# Shaping a Minibinder Interface on a VOC Domain Protein

The starting design was an 85-residue minibinder that lay with its first strand paired against a strand of the target, a bacterial VOC domain-containing protein. All structures and outcomes described here were computed, and none was confirmed by experiment.

Target sequence: MPALPPGTPCRHGRRHHQPPGRQAAMTSDGAWTFDHVNFSVAGEPAILKFFADVLGWQPGHRPPFPVPGAWLYQGQDALVHLVATEGDAPGLVFSHIAFRTTQDAADVLARVRASGMPHRVQSHPERAAAQIFVQLPGAVVLELEARLSGPLDGAHDAG

Starting design: MISNISMIIKAKAKSKDNIDVRVYDDLTGKELEIKKMKIIKAGEDEDYYYASALVEYENGEKEKLHVLVAKDAEDGENVIVPPFI

Co-folded model of the target and the binder:
């Protein structure tokens, strides 16, 4: 017989499944990954050099938002987003932190609505995704990005 | 800081001078009427129309919105709200 592909019970190499009756976690295609941290910045011309010299993170592609700023990349990951602000005292101020999932945005938004937390929802400019900004207690904002398979839709789309 | 009103923000544009922004209360589905809007700047590049505006809603809340609408958006809803809060 030639070397056997599938069908040989090469099952000895497979990881043994867990005992019956245990539910698998529902996280495999729905996991949340860290995406970026966002700062507002005023009057800090050396901050880009700091990130470049100390962390190796360089400015790269950023959507053409009508607000000056920079996205700072480690490889393909824009881990820090900077947004320039007017009239503020010099310095960086934490703005928000962001996570991304492949879950459906309608499902995520339904859970956010049920939580009772104030939030703001919009489409992503470059991906088929919704961005959901959630106001956490104590002035912290969390950005959640989830997959959008159709128009951004509340039960109340005025169209 | 996000307003206590949960919102869905949508925008459409036919040109840099014709950007329509609509805001909905996400919990009730009712449109939050814009009482005043002052365009601070507007423009476009090859792929996008964009604008910054000061907005006052009928409920008295005010904010600055930054809008970025893709020129090829077939669903008509590509909006950026600045990372602000």
């Amino acid at each position: 017989m030639p070397a056997l592909p599938p069908g040989t019970p090469c099952r000895h190499g497979r990881r043994h499944h867990q005992p019956p009756g245990r539910q698998a976690a529902m996280t495999s295609d729905g996991a949340w990954t860290f995406d970026h941290v966002n700062f507002s910045v005023a009057g800090e011309p050396a901050i880009l050099k700091f990130f470049a010299d100390v962390l190796g993170w360089q400015p790269g592609h950023r959507p053409p938002f009508p607000v000056p700023g920079a996205w700072l990349y480690q490889g393909q990951d824009a881990l820090v987003h900077l947004v320039a602000t007017e009239g503020d005292a010099p310095g960086l101020v934490f703005s928000h932190i962001a996570f991304r999932t492949t879950q459906d945005a309608a499902d995520v938004l339904a859970r956010v609505r049920a939580s009772g937390m104030p939030h703001r929802v919009q489409s992503h400019p470059e991906r088929a995704a919704a961005q959901i900004f959630v106001q956490l207690p104590g002035a912290v904002v969390l950005e959640l990005e989830a997959r959008l398979s159709g128009p951004l839709d509340g039960a109340h789309d005025a169209g | 800081m996000i307003s206590n009103i949960s919102m869905i923000i949508k925008a459409k544009a036919k040109s840099k001078d014709n950007i329509d922004v609509r805001v909905y209360d996400d919990l009730t589905g009712k449109e939050l009427e814009i009482k005043k809007m002052k365009i601070i700047k507007a423009g476009e590049d090859e792929d996008y129309y964009y604008a910054s505006a000061l907005v006052e809603y009928e409920n008295g809340e005010k904010e600055k919105l930054h809008v970025l609408v893709a020129k090829d958006a077939e669903d008509g809803e590509n909006v950026i709200v600045p990372p602000f809060i």

Binder Met7 and Ile9 formed the pairing through backbone hydrogen bonds to the target's His119–Val121 stretch. Nearby, binder Ile2 rested against target Phe133 and Val141, while binder Asp26 and Glu63 made salt bridges with target Arg113 and Arg120, respectively. The binder's sheet also covered a proline-rich target loop, from Pro64 to Val67.

## The paired strand and its surroundings

The first mutant, Met37Lys, changed a residue in the binder's fourth strand that had no steady contact with the target. Predicted binding was essentially preserved. Lysine made no lasting contact either, which probably explains the indifference, and the starting design remained the running best.

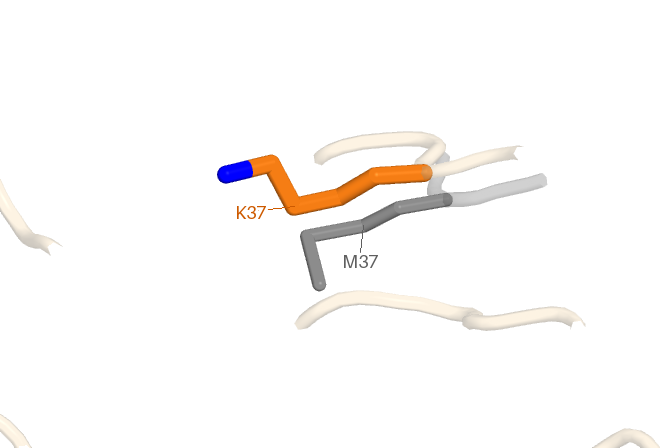
Met37Lys, with no target residue near enough to draw; close-ups show the old side chain in gray, the new one in orange and any target residues in blue. These views use one predicted model apiece and draw its polar contacts as dashes; the discussion ignores those that don't recur across predictions.

Ile5Ala/Met7Trp altered a loop residue that grazed target His119 and a pairing residue whose side chain lay against target Arg120. Computed binding went down relative to the running best. Both positions kept their contacts, and binder Val79 gained one with target Ser123, so the contacts did not explain the decline.

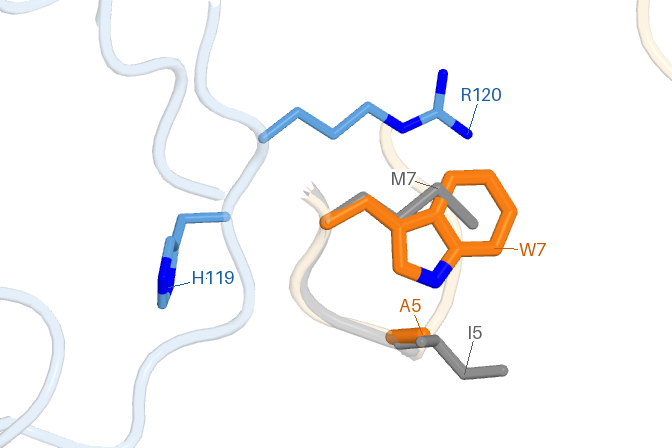
Met7Trp and Ile5Ala beside target His119 and Arg120.

Ser6Glu replaced a serine that hydrogen-bonded to both the backbone and the side chain of target His119. With this swap, the design ended up a far weaker binder in prediction. It could no longer be placed reliably on the target. The site probably needed a small hydroxyl group, whereas glutamate is longer, charged and normally unable to donate a side-chain hydrogen bond.

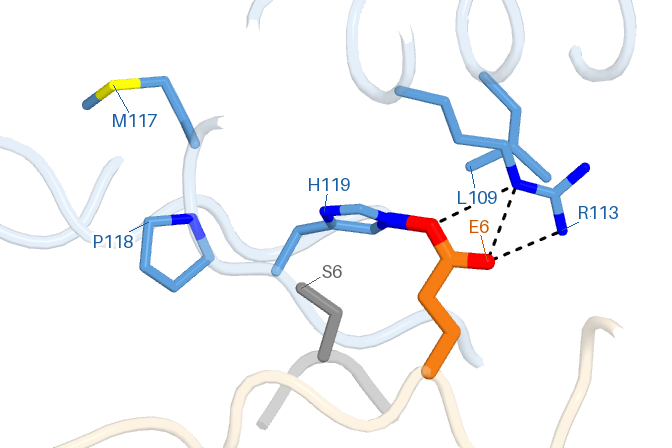
Ser6Glu among target Leu109, Arg113, Met117, Pro118 and His119.

Ile39Thr/Val79Arg/Pro82Gly changed a valine that brushed target Gln122 and Ser123, plus two residues without steady target contacts. The resulting binder was predicted to grip more firmly, and it became the running best. The backbone of Arg79 hydrogen-bonded to target Ser123, Gly82 lightly touched target Gln122, and Thr39 stayed out of contact. Binder Ile2 also reached target Pro118, while binder Ser3 and Ile5 bonded to target Arg120. The binder may have settled more closely along the target strand, although no single swap could be credited.

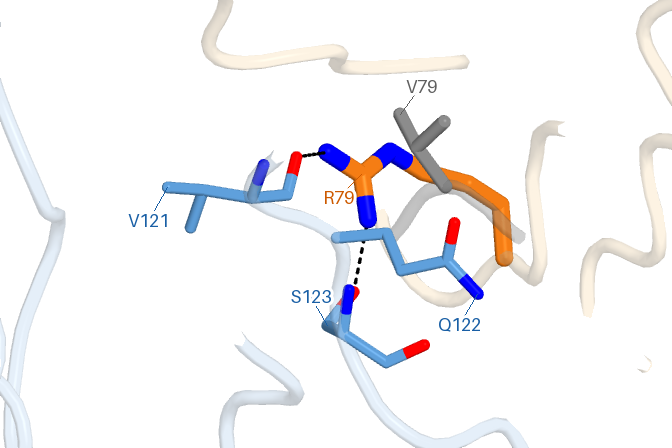
Val79Arg alongside target Val121, Gln122 and Ser123.

## The charged contact at target Arg113

Asp26Leu/Val81Met/Phe84Trp involved three interface residues. In the running best, Asp26 formed the salt bridge with target Arg113 and hydrogen-bonded to target His119 and Ala155. Val81 met target Gln122, and Phe84 nestled against target His96, Phe133 and Val141. The mutant was classed as strongly affinity-reducing in prediction, and no dependable bound arrangement emerged. Lost charge pairing or crowding by the larger side chains could have been responsible.

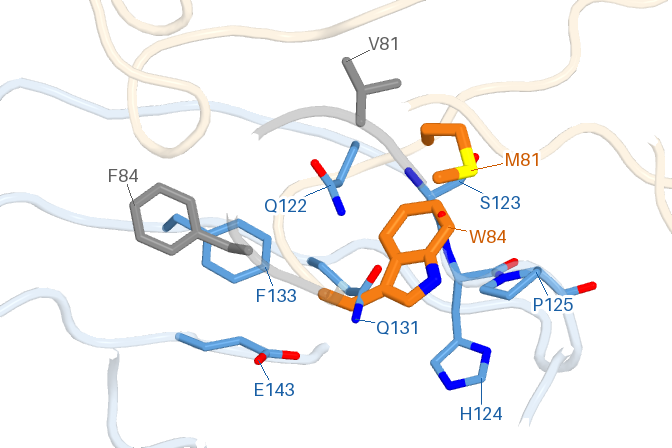
Phe84Trp and Val81Met, laid onto the earlier design's pose, near target Gln122, Ser123, His124 and Phe133.

Asp26Trp changed only the aspartate that engaged target Arg113 and His119. Were it adopted, the target was expected to be held far more weakly. Again the binder's position was uncertain. Leucine and tryptophan both lack a carboxylate, so the two mutants together suggested that this site needed a compact acidic group, able to pair with arginine and hydrogen-bond to histidine.

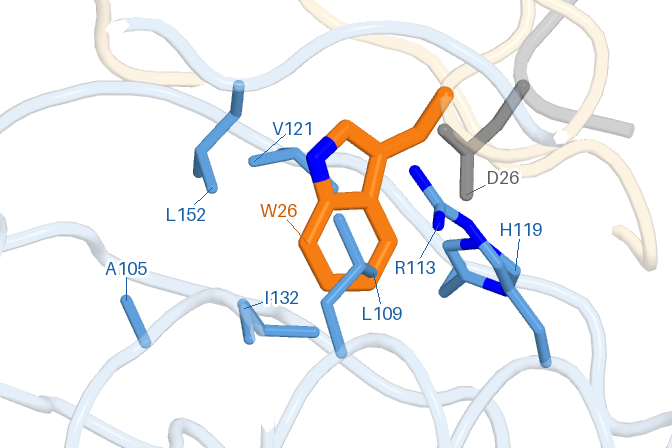
Asp26Trp, laid onto the earlier design's pose, near target Leu109, Arg113, His119 and Val121.

## The binder's sheet face and flanking loops

In Met1Tyr/Lys41Met/His66Phe, the original methionine leaned on target Gln135, the lysine skimmed target Pro66, and the histidine lay against target Val67. Modelled binding was greatly impaired. Met41 and Phe66 both contacted target Pro66, but Tyr1 only grazed target Gln135 and Val141. Binder Lys10 and Asp26 lost hydrogen bonds to target Leu152 and Ala155, respectively. Extra nonpolar contact with the proline-rich loop apparently did not offset losses elsewhere.

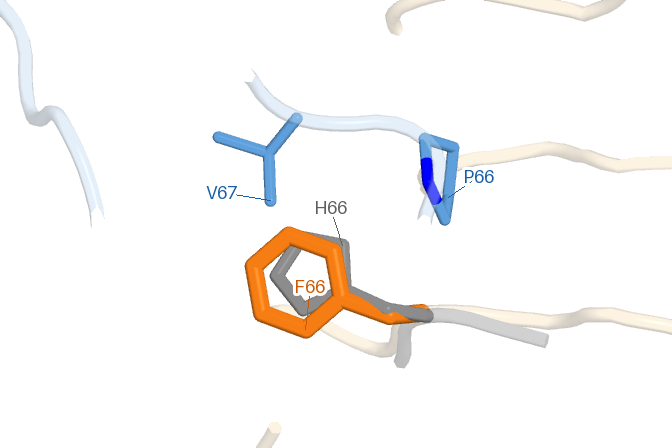
His66Phe next to target Pro66 and Val67.

Ile5Pro changed a loop residue whose backbone hydrogen-bonded to target Arg120. Predicted binding went up, and the swap joined the running best. Pro5 kept that bond, while binder Ser3 now bonded to the same arginine through its backbone. Because proline restricts backbone rotation, it may have held the loop in a shape suited to binding without adding any contact of its own.

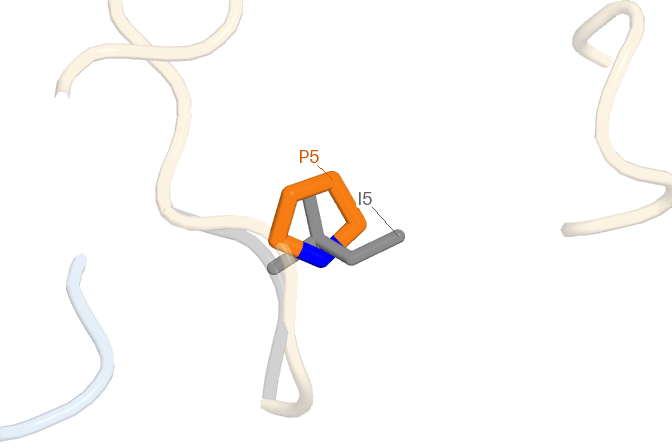
Ile5Pro, with no target residue close enough to be shown.

Thr28Leu replaced a loop threonine in glancing contact with target Ala155. The swap left a much weaker predicted binder. Leucine found no steady partner, and binder Ser3 and Pro5 lost their bonds to target Arg120, although binder Lys10 and Lys41 gained contacts. Threonine may have supported the shape of the loop carrying binder Asp26, with effects that spread across the interface.

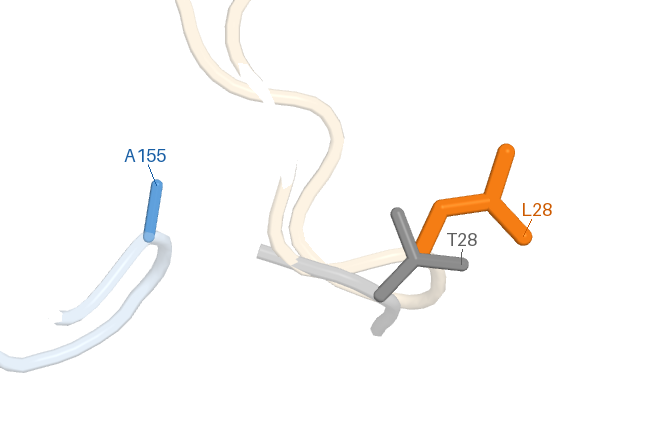
Thr28Leu near target Ala155.

Lys41Leu exchanged the lysine at the edge of target Pro66. It yielded a binder computed to grip less firmly than the running best. Leucine made fuller contact with the proline, just as methionine had in the earlier triple mutant. Neither side chain can offer the hydrogen bond that lysine made to the proline's backbone in some models, which may have mattered more than nonpolar contact.

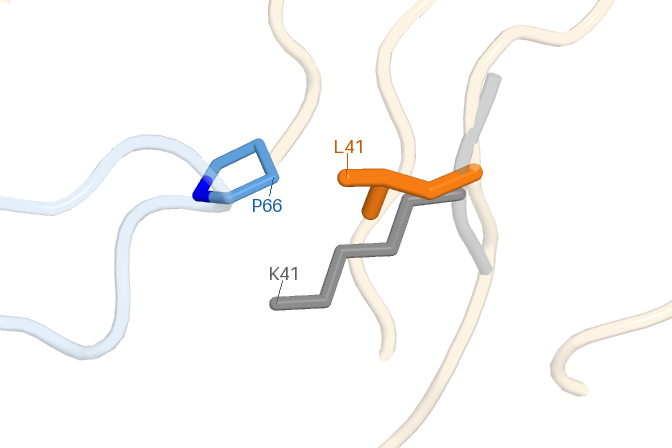
Lys41Leu beside target Pro66.

Ile2Val/Met7Phe shortened an isoleucine surrounded by target Pro118, His119, Arg120, Phe133 and Val141, and replaced the methionine against target Arg120. The prediction classed this mutant as sharply affinity-reducing. Phe7 preserved the strand pairing, but Val2 had no steady contacts, losing even the backbone bond to target Gln135. This pointed to a dislodged anchor at position 2, although the aromatic residue at position 7 could also have contributed.

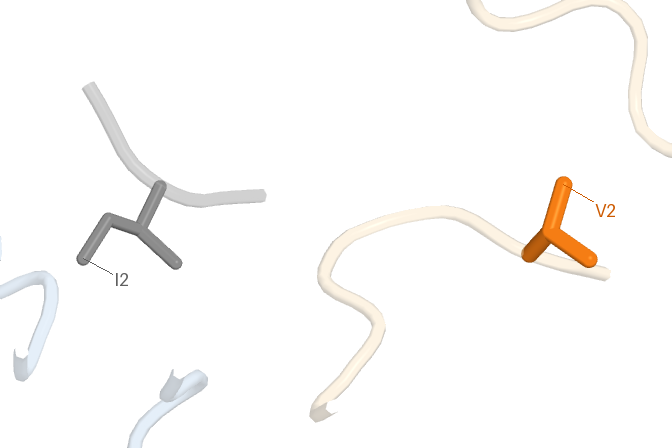
Ile2Val, with the old binder laid onto the new pose and no target residue within drawing range.

## The target's tail and helix

Gly29Ser/Asp72Ala changed a glycine that brushed target Gly154 and Ala155 and an aspartate with no steady target partner. With these swaps, the target was expected to be held much more weakly. Ser29 just reached target His156, Ala72 remained out of contact, and binder Leu68 lost touch with target Pro125. Glycine may have allowed a backbone shape that serine disfavors, but these modest contact changes left the large drop unexplained.

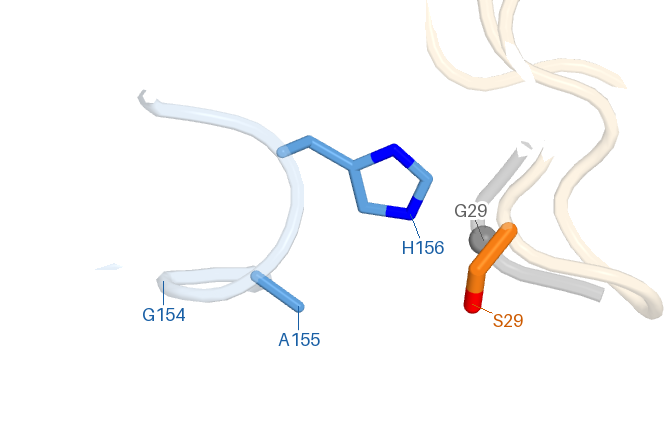
Gly29Ser beside target Gly154, Ala155 and His156.

Leu27Asn/Lys36Glu replaced a leucine resting on Arg113 in the target's helix and a lysine outside the interface. Predicted binding improved, and both swaps were carried forward. Asn27 only grazed target Ala158, and Glu36 made no steady contact. However, binder Ile8 and Tyr24 now met target Gly154, with Tyr24 also reaching target Ala155. A closer fit to the target's tail may have outweighed the loss of a salt bridge between binder Lys10 and target Asp153, though neither swap was tested alone.

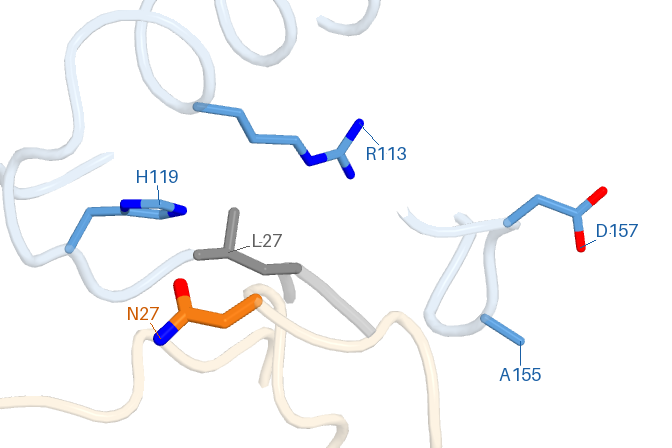
Leu27Asn with target Arg113, His119, Ala155 and Asp157.

## The nonpolar patches and the binder's N-terminal loop

Ile2Tyr/Ile9Arg/Tyr48Phe altered the isoleucine against target Phe133 and Val141, the isoleucine paired with target Val121, and a tyrosine that touched target Pro64 and hydrogen-bonded to the backbone of target Pro125. Computed binding fell far below that of the running best, and no trustworthy placement was found. Crowding at position 2, a new charge in the paired strand and loss of the tyrosine hydroxyl were all plausible causes.

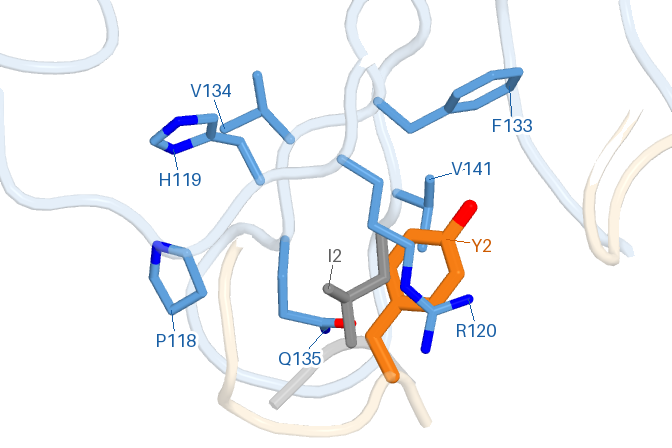
Ile2Tyr among target Pro118, His119, Arg120, Phe133, Gln135 and Val141.

Leu68Met replaced a leucine seated against target Pro64, Phe65 and Pro125. The design ended up a far weaker binder in prediction. Methionine kept those partners and added target Pro66, but binder Ile8 and Tyr24 lost their recently gained contacts with the target's tail. A longer, more flexible side chain may have shifted the binder enough to loosen another part of the interface.

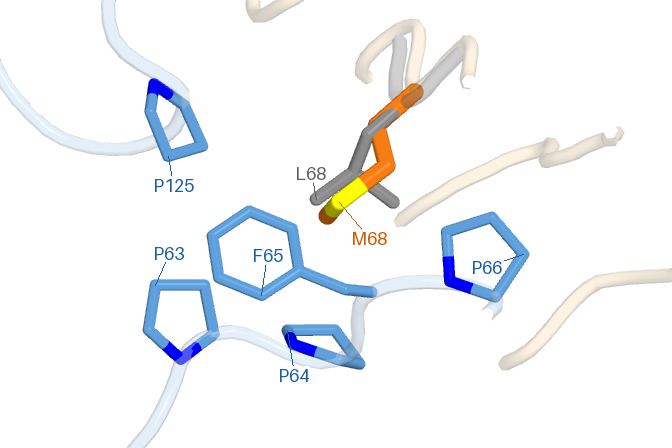
Leu68Met against target Pro63, Pro64, Phe65, Pro66 and Pro125.

Leu68Trp put a large aromatic group in place of the same leucine, amid target Pro64, Phe65 and Pro125. This binder was predicted to grip far less firmly, and its position on the target could not be established. Together with the methionine result, this suggested that the site required leucine's compact, branched shape as well as its hydrophobicity.

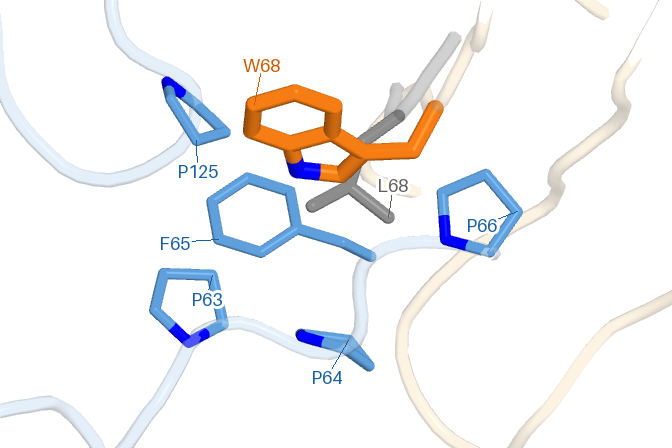
Leu68Trp with target Pro63, Pro64, Phe65, Pro66 and Pro125.

Ile2Met/Ile8Val/Phe84Pro changed Ile2 and Phe84, which shared target Phe133 and Val141, and Ile8, which lay against target Val121, Leu152 and Gly154. The mutant was computed to be affinity-reducing. Val8 kept its partners, but Met2 made no steady contact and Pro84 merely skimmed target His96. Binder Ser3 and Pro5 also lost their bonds to target Arg120. Uncovering the shared nonpolar patch was the likeliest cause.

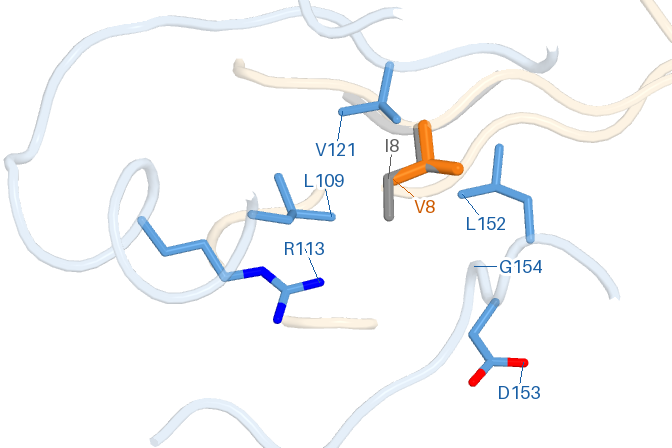
Ile8Val near target Leu109, Val121, Leu152 and Gly154.

Pro5Phe replaced the proline whose backbone bonded to target Arg120. Were it adopted, the target was predicted to be held more weakly. Phe5 kept the bond, but binder Ser3 switched back to bonding through its side chain, and binder Ile80 lost contact with target Gln122. This supported the inference that proline helped by constraining the loop.

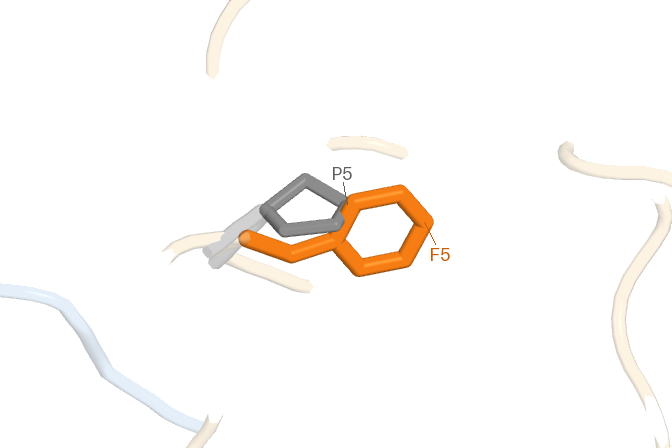
Pro5Phe, with no target residue near enough to appear.

## What the target wants from a binder

The best design overall carried Ile5Pro/Leu27Asn/Lys36Glu/Ile39Thr/Val79Arg/Pro82Gly. It was predicted to bind far better than the starting design, and its interface was modelled with confidence.

Final design: MISNPSMIIKAKAKSKDNIDVRVYDDNTGKELEIKEMKTIKAGEDEDYYYASALVEYENGEKEKLHVLVAKDAEDGENRIVGPFI

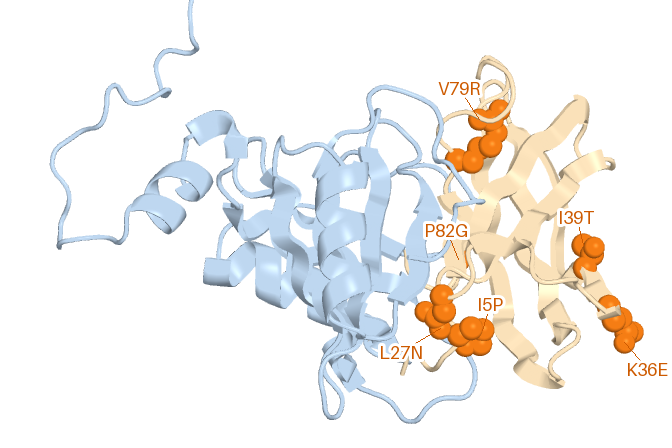
The final complex, with the target in pale blue, the binder in pale orange and the side chains that differ from the start as orange spheres.

The predictions favored a binder that paired residues 7 to 9 with the target's His119–Val121 stretch. Beside that pairing, they favored a small hydroxyl side chain at binder position 6 and aspartate at 26, both engaging target His119, with the aspartate also bridging to target Arg113. Leucine suited position 68, against the target's proline-rich loop, and lysine was preferred at 41. Binder Ile2 and Phe84 covered target Phe133 and Val141, although the evidence for them came only from combined swaps.

Predicted gains arose around the edges of this core, most clearly from proline at binder position 5. The predictions disfavored glutamate at 6, nonpolar replacements at 26, 28 and 41, and longer or bulkier side chains at 68. Less directly, they argued against changing isoleucine at 2 or placing aromatic rings at 7. Overall, they favored preserving the fitted core and adjusting the loops around it over simply adding hydrophobic contact.